Side-chain substitutions in a minibinder against a bacterial enoyl-CoA hydratase

The target, a bacterial enoyl-CoA hydratase: MKQYTTIKLTEQDAIANVNLLWPDSSRLNLVLLSELIELMDYLEDESACTLIVFQGLSTQQQSLNPTPPDIDHCSKWEKFLVRLERLAGASIACINGFCTRFHFQLALACDYRVATTRSVFQAPEVKEGYLPGMSVFRLAKYTGIGHARRLLFTGAQWSAAEAAGFGIVDRQCEATTFEKAIQESQEALMPIHPKVLQNTRRLLNESFATSYEDAIGHFLAVQNLCLGKLPQ

The starting binder, 79 residues in three helices: SAELERIKEHRRAVRGSPDPRIERFLYAIEDMFESLAERPPSEELARRFVNDVRRKGGRFPDNENVRSASRIFLERFGN

A model of the two together, with the target as the first chain:
Amino acid sequence: MKQYTTIKLTEQDAIANVNLLWPDSSRLNLVLLSELIELMDYLEDESACTLIVFQGLSTQQQSLNPTPPDIDHCSKWEKFLVRLERLAGASIACINGFCTRFHFQLALACDYRVATTRSVFQAPEVKEGYLPGMSVFRLAKYTGIGHARRLLFTGAQWSAAEAAGFGIVDRQCEATTFEKAIQESQEALMPIHPKVLQNTRRLLNESFATSYEDAIGHFLAVQNLCLGKLPQ
Amino acid sequence: SAELERIKEHRRAVRGSPDPRIERFLYAIEDMFESLAERPPSEELARRFVNDVRRKGGRFPDNENVRSASRIFLERFGN
């Protein structure tokens, strides 16, 4: 039985529901970071889940006095996000409220985002004098560089509708139908064969930095296995 | 197979490496090994996988896990 103090993990029907007890999106604490890495180890090595659903990535109100993060905690955080993007399971970020700072960075690393229409997105760190993590590499892939620059350099808040229009939010919903929207999003992503998901995500993420020539061999190896498993 | 399990152990050993290319390459070796062992393709495609492992393995000359996983692969398929 997995026991966490900052994470509530519930597994049912090949779905890992991950509820983060994380009320301040500006703060990384060592317990949370350690438990996130342990969760990645568990999901990679032991779990049979093919879908990971994150909650606790938004708050009802923003922190008025955020504290800049410790650099060693930033390093662990970035390792966690890379681990998440390598999981065999698809990831869904569920957002109902303010999704800012580290909450937003986690949401951007997920495969799919469901957000209520009242939700707000923001990365204010540049205006505060520090970097918004490696989210810079992810955000422009969703929005194009022009919108990414505007969000990051002005610190503007984006509505869920704006975030959807720019390619960040994949599903909008009303707060009263949030659970139904989450369930429909789970159904849309299931079932994807883990090797197909992992390698499709890898190619999407790598295509900005890895040459086609360097990527095609690994693609062909995986494709050969995948085609071999198809019904005749 | 015992060889594939040893390659998987090397991939797990480099988790959290600051150079993401290392773990990525170990996944590639693992998938190429499994592909050749379970569903042998044409000789031309098999040779392409072997050449990929040789070429890319040389990019990480000081990484023990890359060297070990590459050696396991090439001893089996690199004739």

The site was mostly helical. On the target, the small residues Gly217 and Ala221 lay among His218, Leu220, Val222 and Leu225, forming a largely nonpolar patch. Around it were the target's acidic Asp41, Glu44, Asp45, Glu206 and Asp214 and its basic Lys79, Arg83, Arg86, Lys195 and Arg202. The binder laid helix 2 across this surface, with support from helices 1 and 3.

All structures and outcomes here were computed by predicting and comparing complexes, and none was measured. Each candidate was made from the best design so far, called the baseline, and judged against it. Substitutions always refer to the binder.

The first candidate was R15E+S35Y. Arg15, in helix 1, formed salt bridges with target Asp41, Glu44 and Asp45, while Ser35, in helix 2, hydrogen-bonded to target Asn224 and the Ala221 backbone. In the modelled complex, the variant bound far less favorably than the baseline. It had no reliable placement, so the cause is a guess: glutamate would face an acidic cluster, and tyrosine might not fit the serine's space.

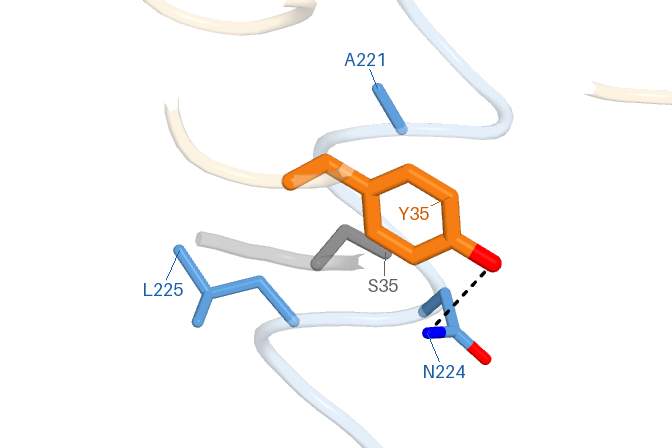
S35Y beside target Ala221, Asn224 and Leu225, with the old side chain gray, the new one orange and target residues blue. Here and below, any dashes link polar atoms that lie close in one sampled model; the text follows the consensus of the predictions, so the two can differ.

Next came P18D+M32Y. Pro18, in a loop, had no steady partner, and Met32, in helix 2, rested on target Gly217 and Ala221. With these substitutions, recognition of the target was predicted to improve, and the candidate became the baseline. Asp18 formed a salt bridge with target Lys79, which also bonded to the backbone of binder Gly16. Tyr32 kept the methionine's partners and added packing and a backbone hydrogen bond at target His218. The charge pair, the broader ring or both could explain the gain.

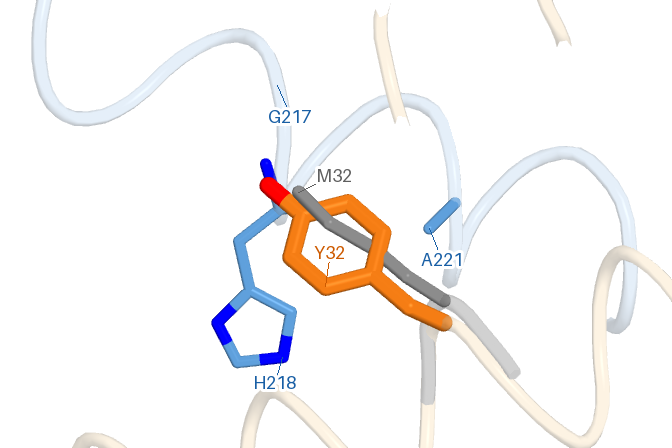
M32Y with target Gly217, His218 and Ala221.

R11Y+P20E replaced Arg11, which paired with target Glu44 from helix 1, and Pro20, whose backbone bonded to target Arg86 from helix 2. The pair severely compromised predicted affinity, and the binder could not be placed with confidence. A lost salt bridge or a less rigid start to helix 2 may have been responsible.

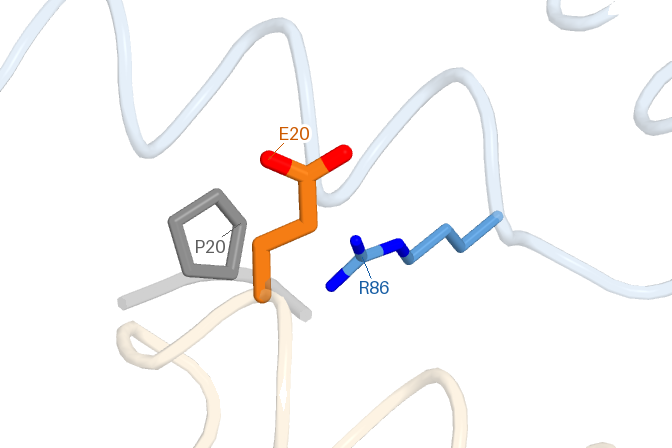
P20E near target Arg86, with the variant laid onto the baseline's pose.

D31Q altered a helix 2 aspartate that formed a salt bridge with target Lys195, hydrogen-bonded to His218 and touched Val222. The computed verdict was a gain, and Gln31 was carried forward. It reached target Lys195 with a hydrogen bond and stayed against Val222. Elsewhere, binder Glu23 gained a bridge to target Arg202 and binder Arg24 a bond to target Thr210, though some other contacts lapsed. A neutral amide is probably cheaper than a carboxylate to bury beside a nonpolar patch.

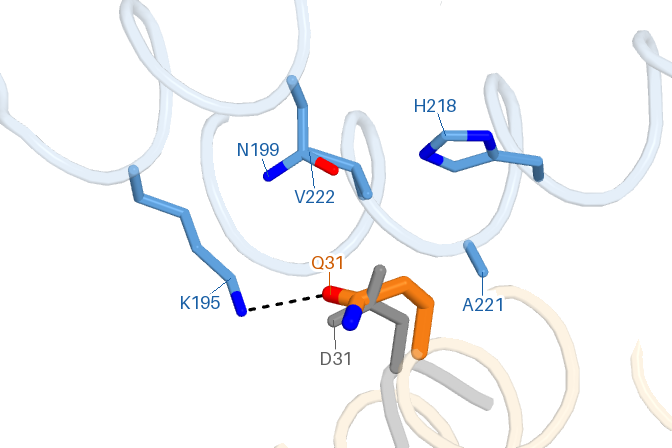
D31Q among target Lys195, Asn199, His218, Ala221 and Val222.

S35T+F49R changed Ser35, tucked against target Ala221 and Leu225, and Phe49 of helix 3, which covered target Gly217, Leu220 and Ala221. The variant was predicted to bind far worse, and no dependable complex emerged. Arginine would plausibly suit that nonpolar surface poorly, although threonine's extra methyl might also have crowded the helix.

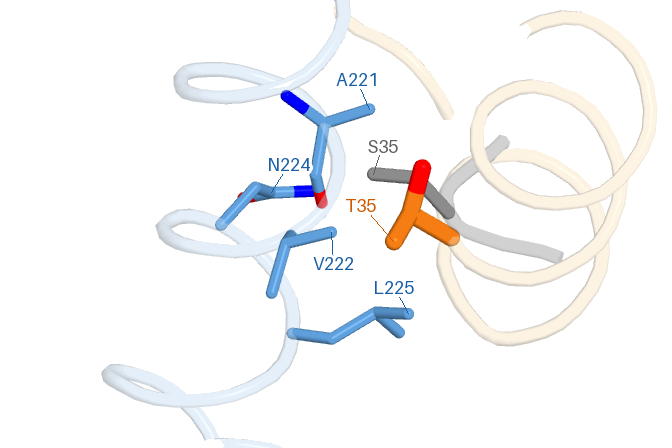
S35T superposed on the baseline's pose, with target Ala221, Val222, Asn224 and Leu225.

R15Y+R24Y exchanged two arginines. Arg15 faced the target's acidic cluster, and Arg24, in helix 2, paired with target Glu206 and bonded to Thr210. The prediction called for greatly reduced binding, without a trustworthy pose. Both candidates that replaced Arg15 had fared badly, consistent with a need for positive charge there, but neither changed it alone.

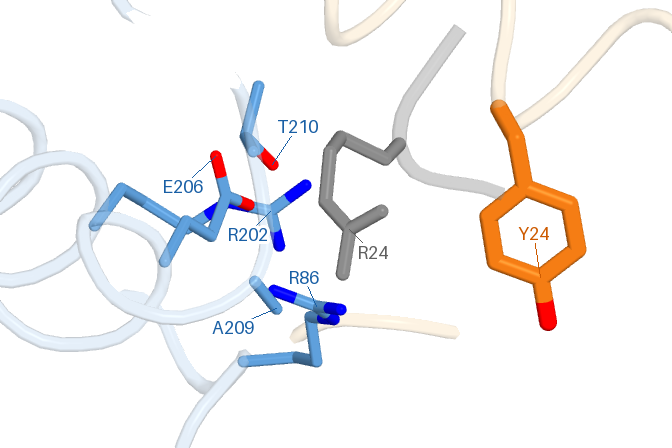
R24Y superposed on the baseline's pose, with target Arg86, Arg202, Glu206, Ala209 and Thr210.

Y32F removed just the hydroxyl from Tyr32, which lay over target Gly217 and Ala221. In the model, this variant bound far less favorably than the baseline. Phe32 kept only Ala221, and hydrogen bonds from binder Gln31 to target Lys195 and from binder Ser35 to target Ala221 disappeared as other contacts formed. The hydroxyl may have helped seat helix 2, but it had no steady target hydrogen bond in this baseline, so the contacts do not fully explain so large a loss.

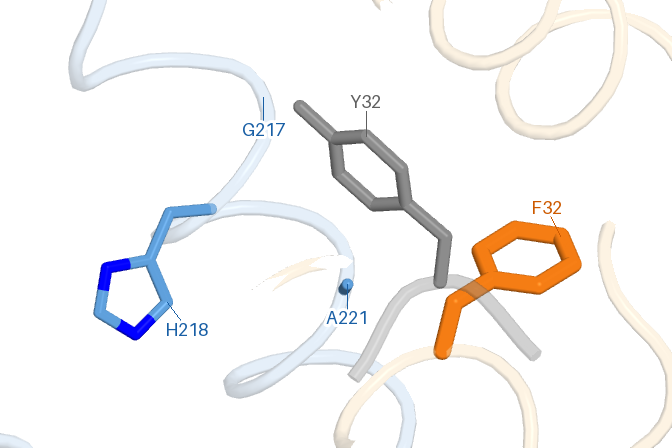
Y32F with target Gly217, His218 and Ala221.

In Y27S+R48Y, the outgoing Tyr27 of helix 2 had hydrogen-bonded to target Gln198 and Asn199 and leaned on Arg202 and His218, while Arg48 of helix 3 had rested on target Leu220. Recognition was predicted to deteriorate sharply. Ser27 only grazed the target, and Tyr48 moved onto target Gly217. Serine was probably too short to stand in for the ring, though Tyr48 may have shared the blame.

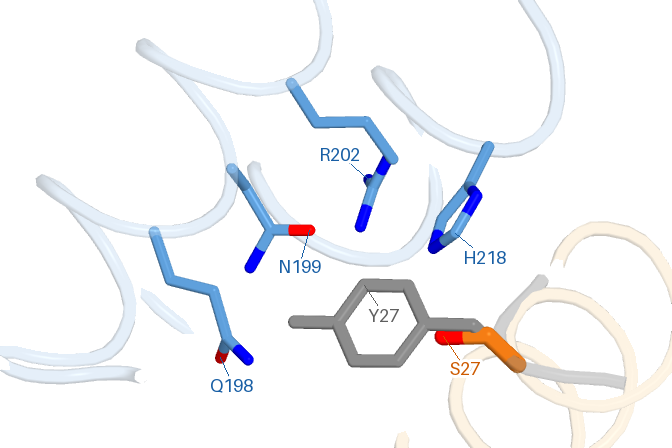
Y27S with target Gln198, Asn199, Arg202 and His218.

E23Q neutralized a helix 2 glutamate that bridged target Arg86 and Arg202. The substitution heavily compromised modelled affinity. Gln23 still touched and hydrogen-bonded to Arg86, but both salt bridges were gone. Since the two side chains are nearly the same size, the charge was most likely what mattered.

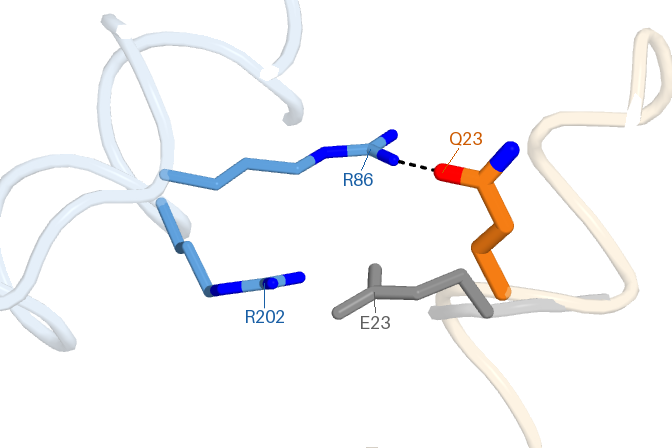
E23Q with target Arg86 and Arg202.

R48Y+F49Y changed neighbors in helix 3, both in contact with target Leu220, with Phe49 also covering Gly217 and Ala221. The computed verdict was a large loss. Tyr48 merely brushed the surface, while Tyr49 touched target Ala221 and bonded to its backbone. Neither held Leu220, and binder Leu45 lost it too, suggesting that the new hydrogen bond was poor compensation for nonpolar packing.

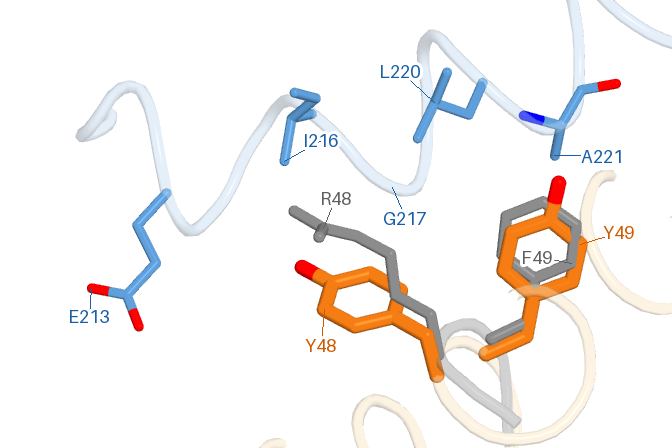
R48Y+F49Y with target Glu213, Ile216, Gly217, Leu220 and Ala221.

Q31L replaced the glutamine that bonded to target Lys195 and touched Val222. The variant was predicted to bind about as well, and the baseline kept Gln31. Leu31 gave up the hydrogen bond and settled against target His218 and Val222. Added packing apparently offset the lost bond, so either neutral side chain could serve.

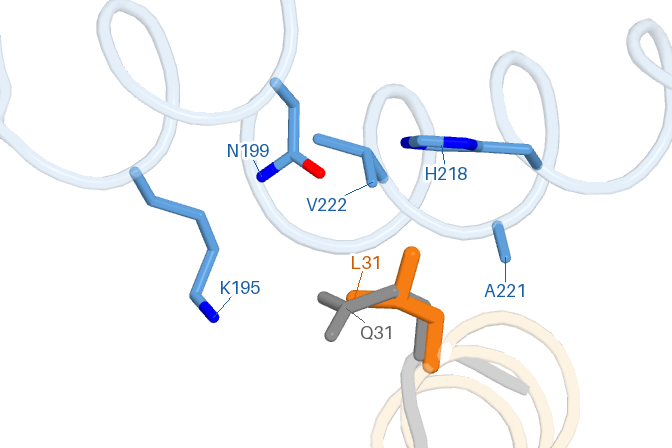
Q31L among target Lys195, Asn199, His218, Ala221 and Val222.

E23D+R24P shortened the acid between target Arg86 and Arg202 and replaced the arginine on target Glu206 and Thr210. The prediction was for much reduced binding. Asp23 retained both salt bridges, whereas Pro24 hardly reached the target. That made proline the likelier culprit, since it gave up the arginine's contacts and can strain a helix, but it was not tested alone.

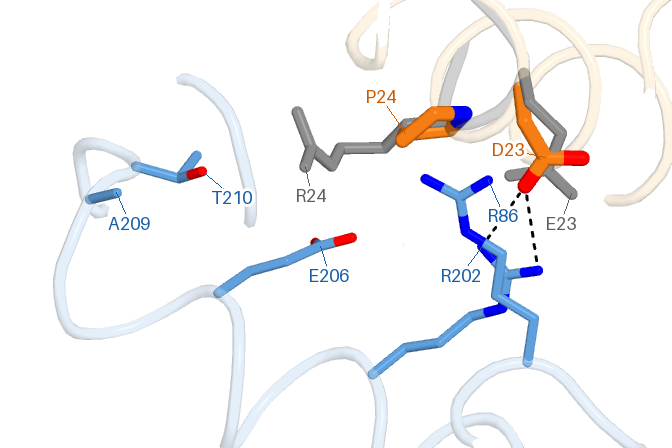
E23D+R24P with target Arg86, Arg202, Glu206, Ala209 and Thr210.

E23L+Y27Q changed the same glutamate, paired with the two target arginines, along with the tyrosine that spanned target Gln198, Asn199, Arg202 and His218. As modelled, the variant bound far less favorably than the baseline, and its placement was uncertain. The result fitted the earlier signs that position 23 needed an acid and position 27 a large ring.

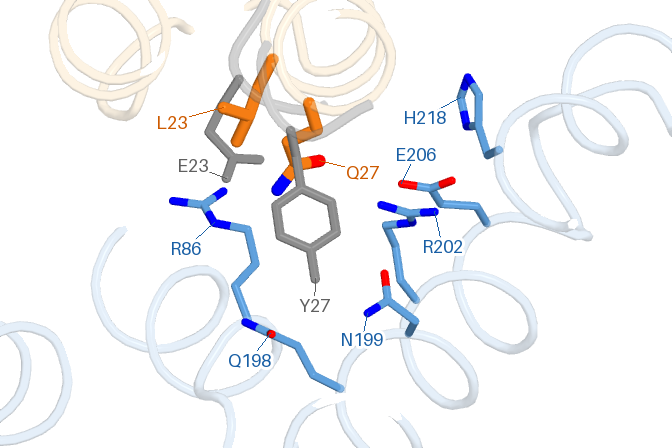
E23L+Y27Q with target Arg86, Gln198, Asn199, Arg202, Glu206 and His218.

R48I changed only Arg48, which lay against target Leu220. Recognition was expected to deteriorate with this substitution. Ile48 scarcely met Leu220, which suggested that the reach of arginine's long aliphatic stem counted for more than hydrophobicity alone.

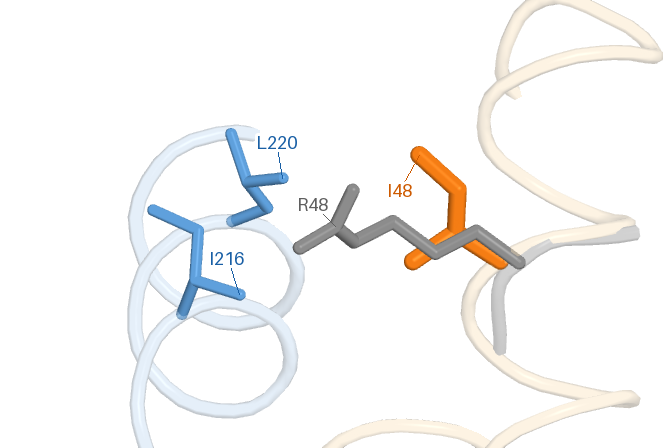
R48I with target Ile216 and Leu220.

R55I removed a helix 3 arginine that paired with target Asp214. The substitution largely spared predicted affinity, but was not carried forward. Ile55 had no lasting target contact. Binder Lys56 and Arg59 also bridged Asp214 in the baseline, which probably made this salt bridge dispensable.

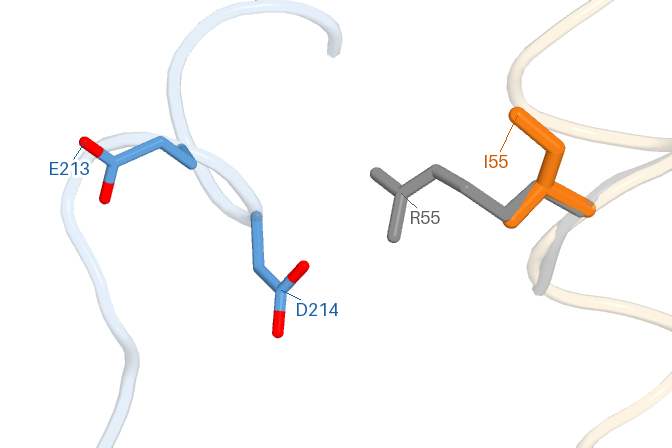
R55I with target Glu213 and Asp214.

R12N+Y32S altered Arg12 of helix 1, which only skimmed target Asp45, and Tyr32, seated on target Gly217 and Ala221. The computed verdict was a large loss. Asn12 remained marginal, and Ser32 barely reached Ala221. Binder Phe49 also left target Gly217, and binder Arg11 lost its bridge to target Glu44. The missing ring seemed the likelier cause, given how sensitive position 32 had been, although Asn12 may have contributed.

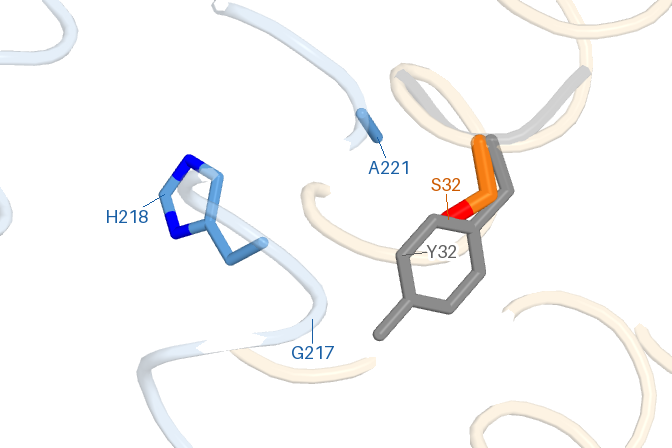
Y32S with target Gly217, His218 and Ala221.

A28V+K56L replaced Ala28 of helix 2, which by then had no steady contact, and Lys56 of helix 3, which held target Asp214 through a salt bridge, a backbone hydrogen bond and packing. The variant was predicted to bind better and became the baseline. Val28 reached target His218, while Leu56 kept only the packing on Asp214. Valine may have filled a small gap while the nearby arginines satisfied the aspartate, but the two contributions could not be separated.

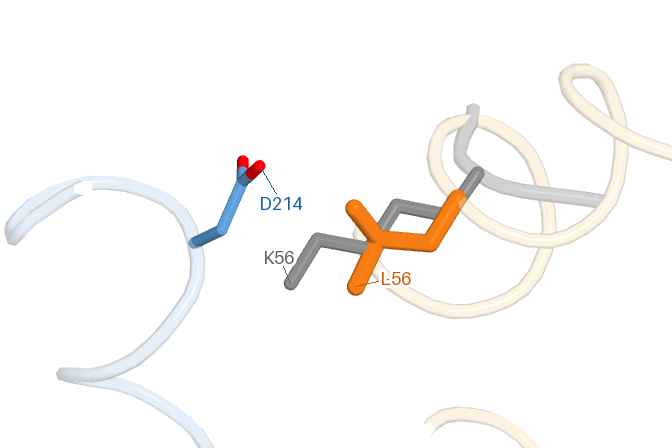
K56L with target Asp214.

E38H+R55I changed Glu38 of helix 2, which rested on target Leu225, and Arg55, still paired with target Asp214. The prediction called for reduced binding. His38 stayed on Leu225 and Ile55 found no partner, while binder Leu56 came off target Asp214 and binder Phe49 off target Gly217. R55I had been neutral while Lys56 was present, so Arg55 may have mattered more once the lysine was gone, or histidine may have carried its own cost.

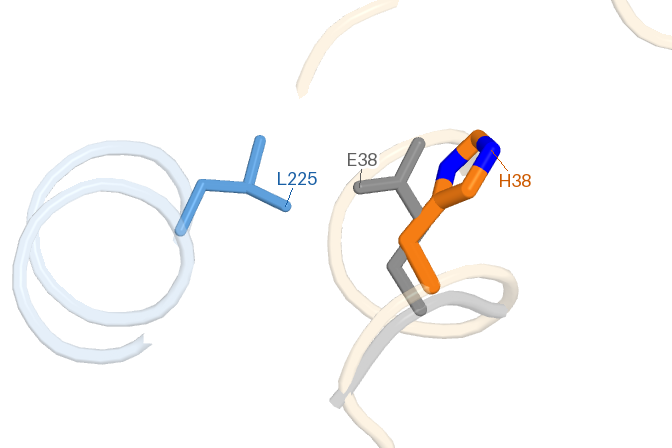
E38H with target Leu225.

The best design carried P18D+A28V+D31Q+M32Y+K56L and was predicted to bind far better than the start, with a confidently modelled interface.

Its sequence: SAELERIKEHRRAVRGSDDPRIERFLYVIEQYFESLAERPPSEELARRFVNDVRRLGGRFPDNENVRSASRIFLERFGN

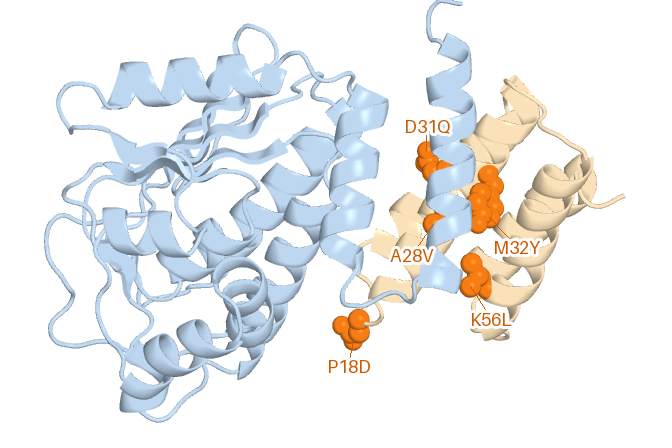
The whole final complex, with the target pale blue, the binder pale orange and the side chains that differ from the start as orange spheres.

The predictions favored a binder that covered the target's nonpolar patch closely, with tyrosine at binder position 32, phenylalanine at 49 and a neutral glutamine or leucine at 31. Tyr27 spanned the adjoining polar surface, small Ser35 fitted against the target helix, and long Arg48 did better than isoleucine. Around this core they favored complementary charges: an acid at 23 for target Arg86 and Arg202, aspartate at 18 for target Lys79, and arginines at 11, 15 and 24 facing the target's acids. Valine at 28 and leucine at 56 were favored together. The preferences at 23, 31, 32 and 48 rested on single substitutions, while the rest came from pairs and were less certain.

The models argued against neutralizing position 23, trimming either tyrosine, putting proline at 24, enlarging Ser35 or making position 49 more polar. They tolerated the loss of one basic residue near target Asp214, but hinted that losing a second was best avoided.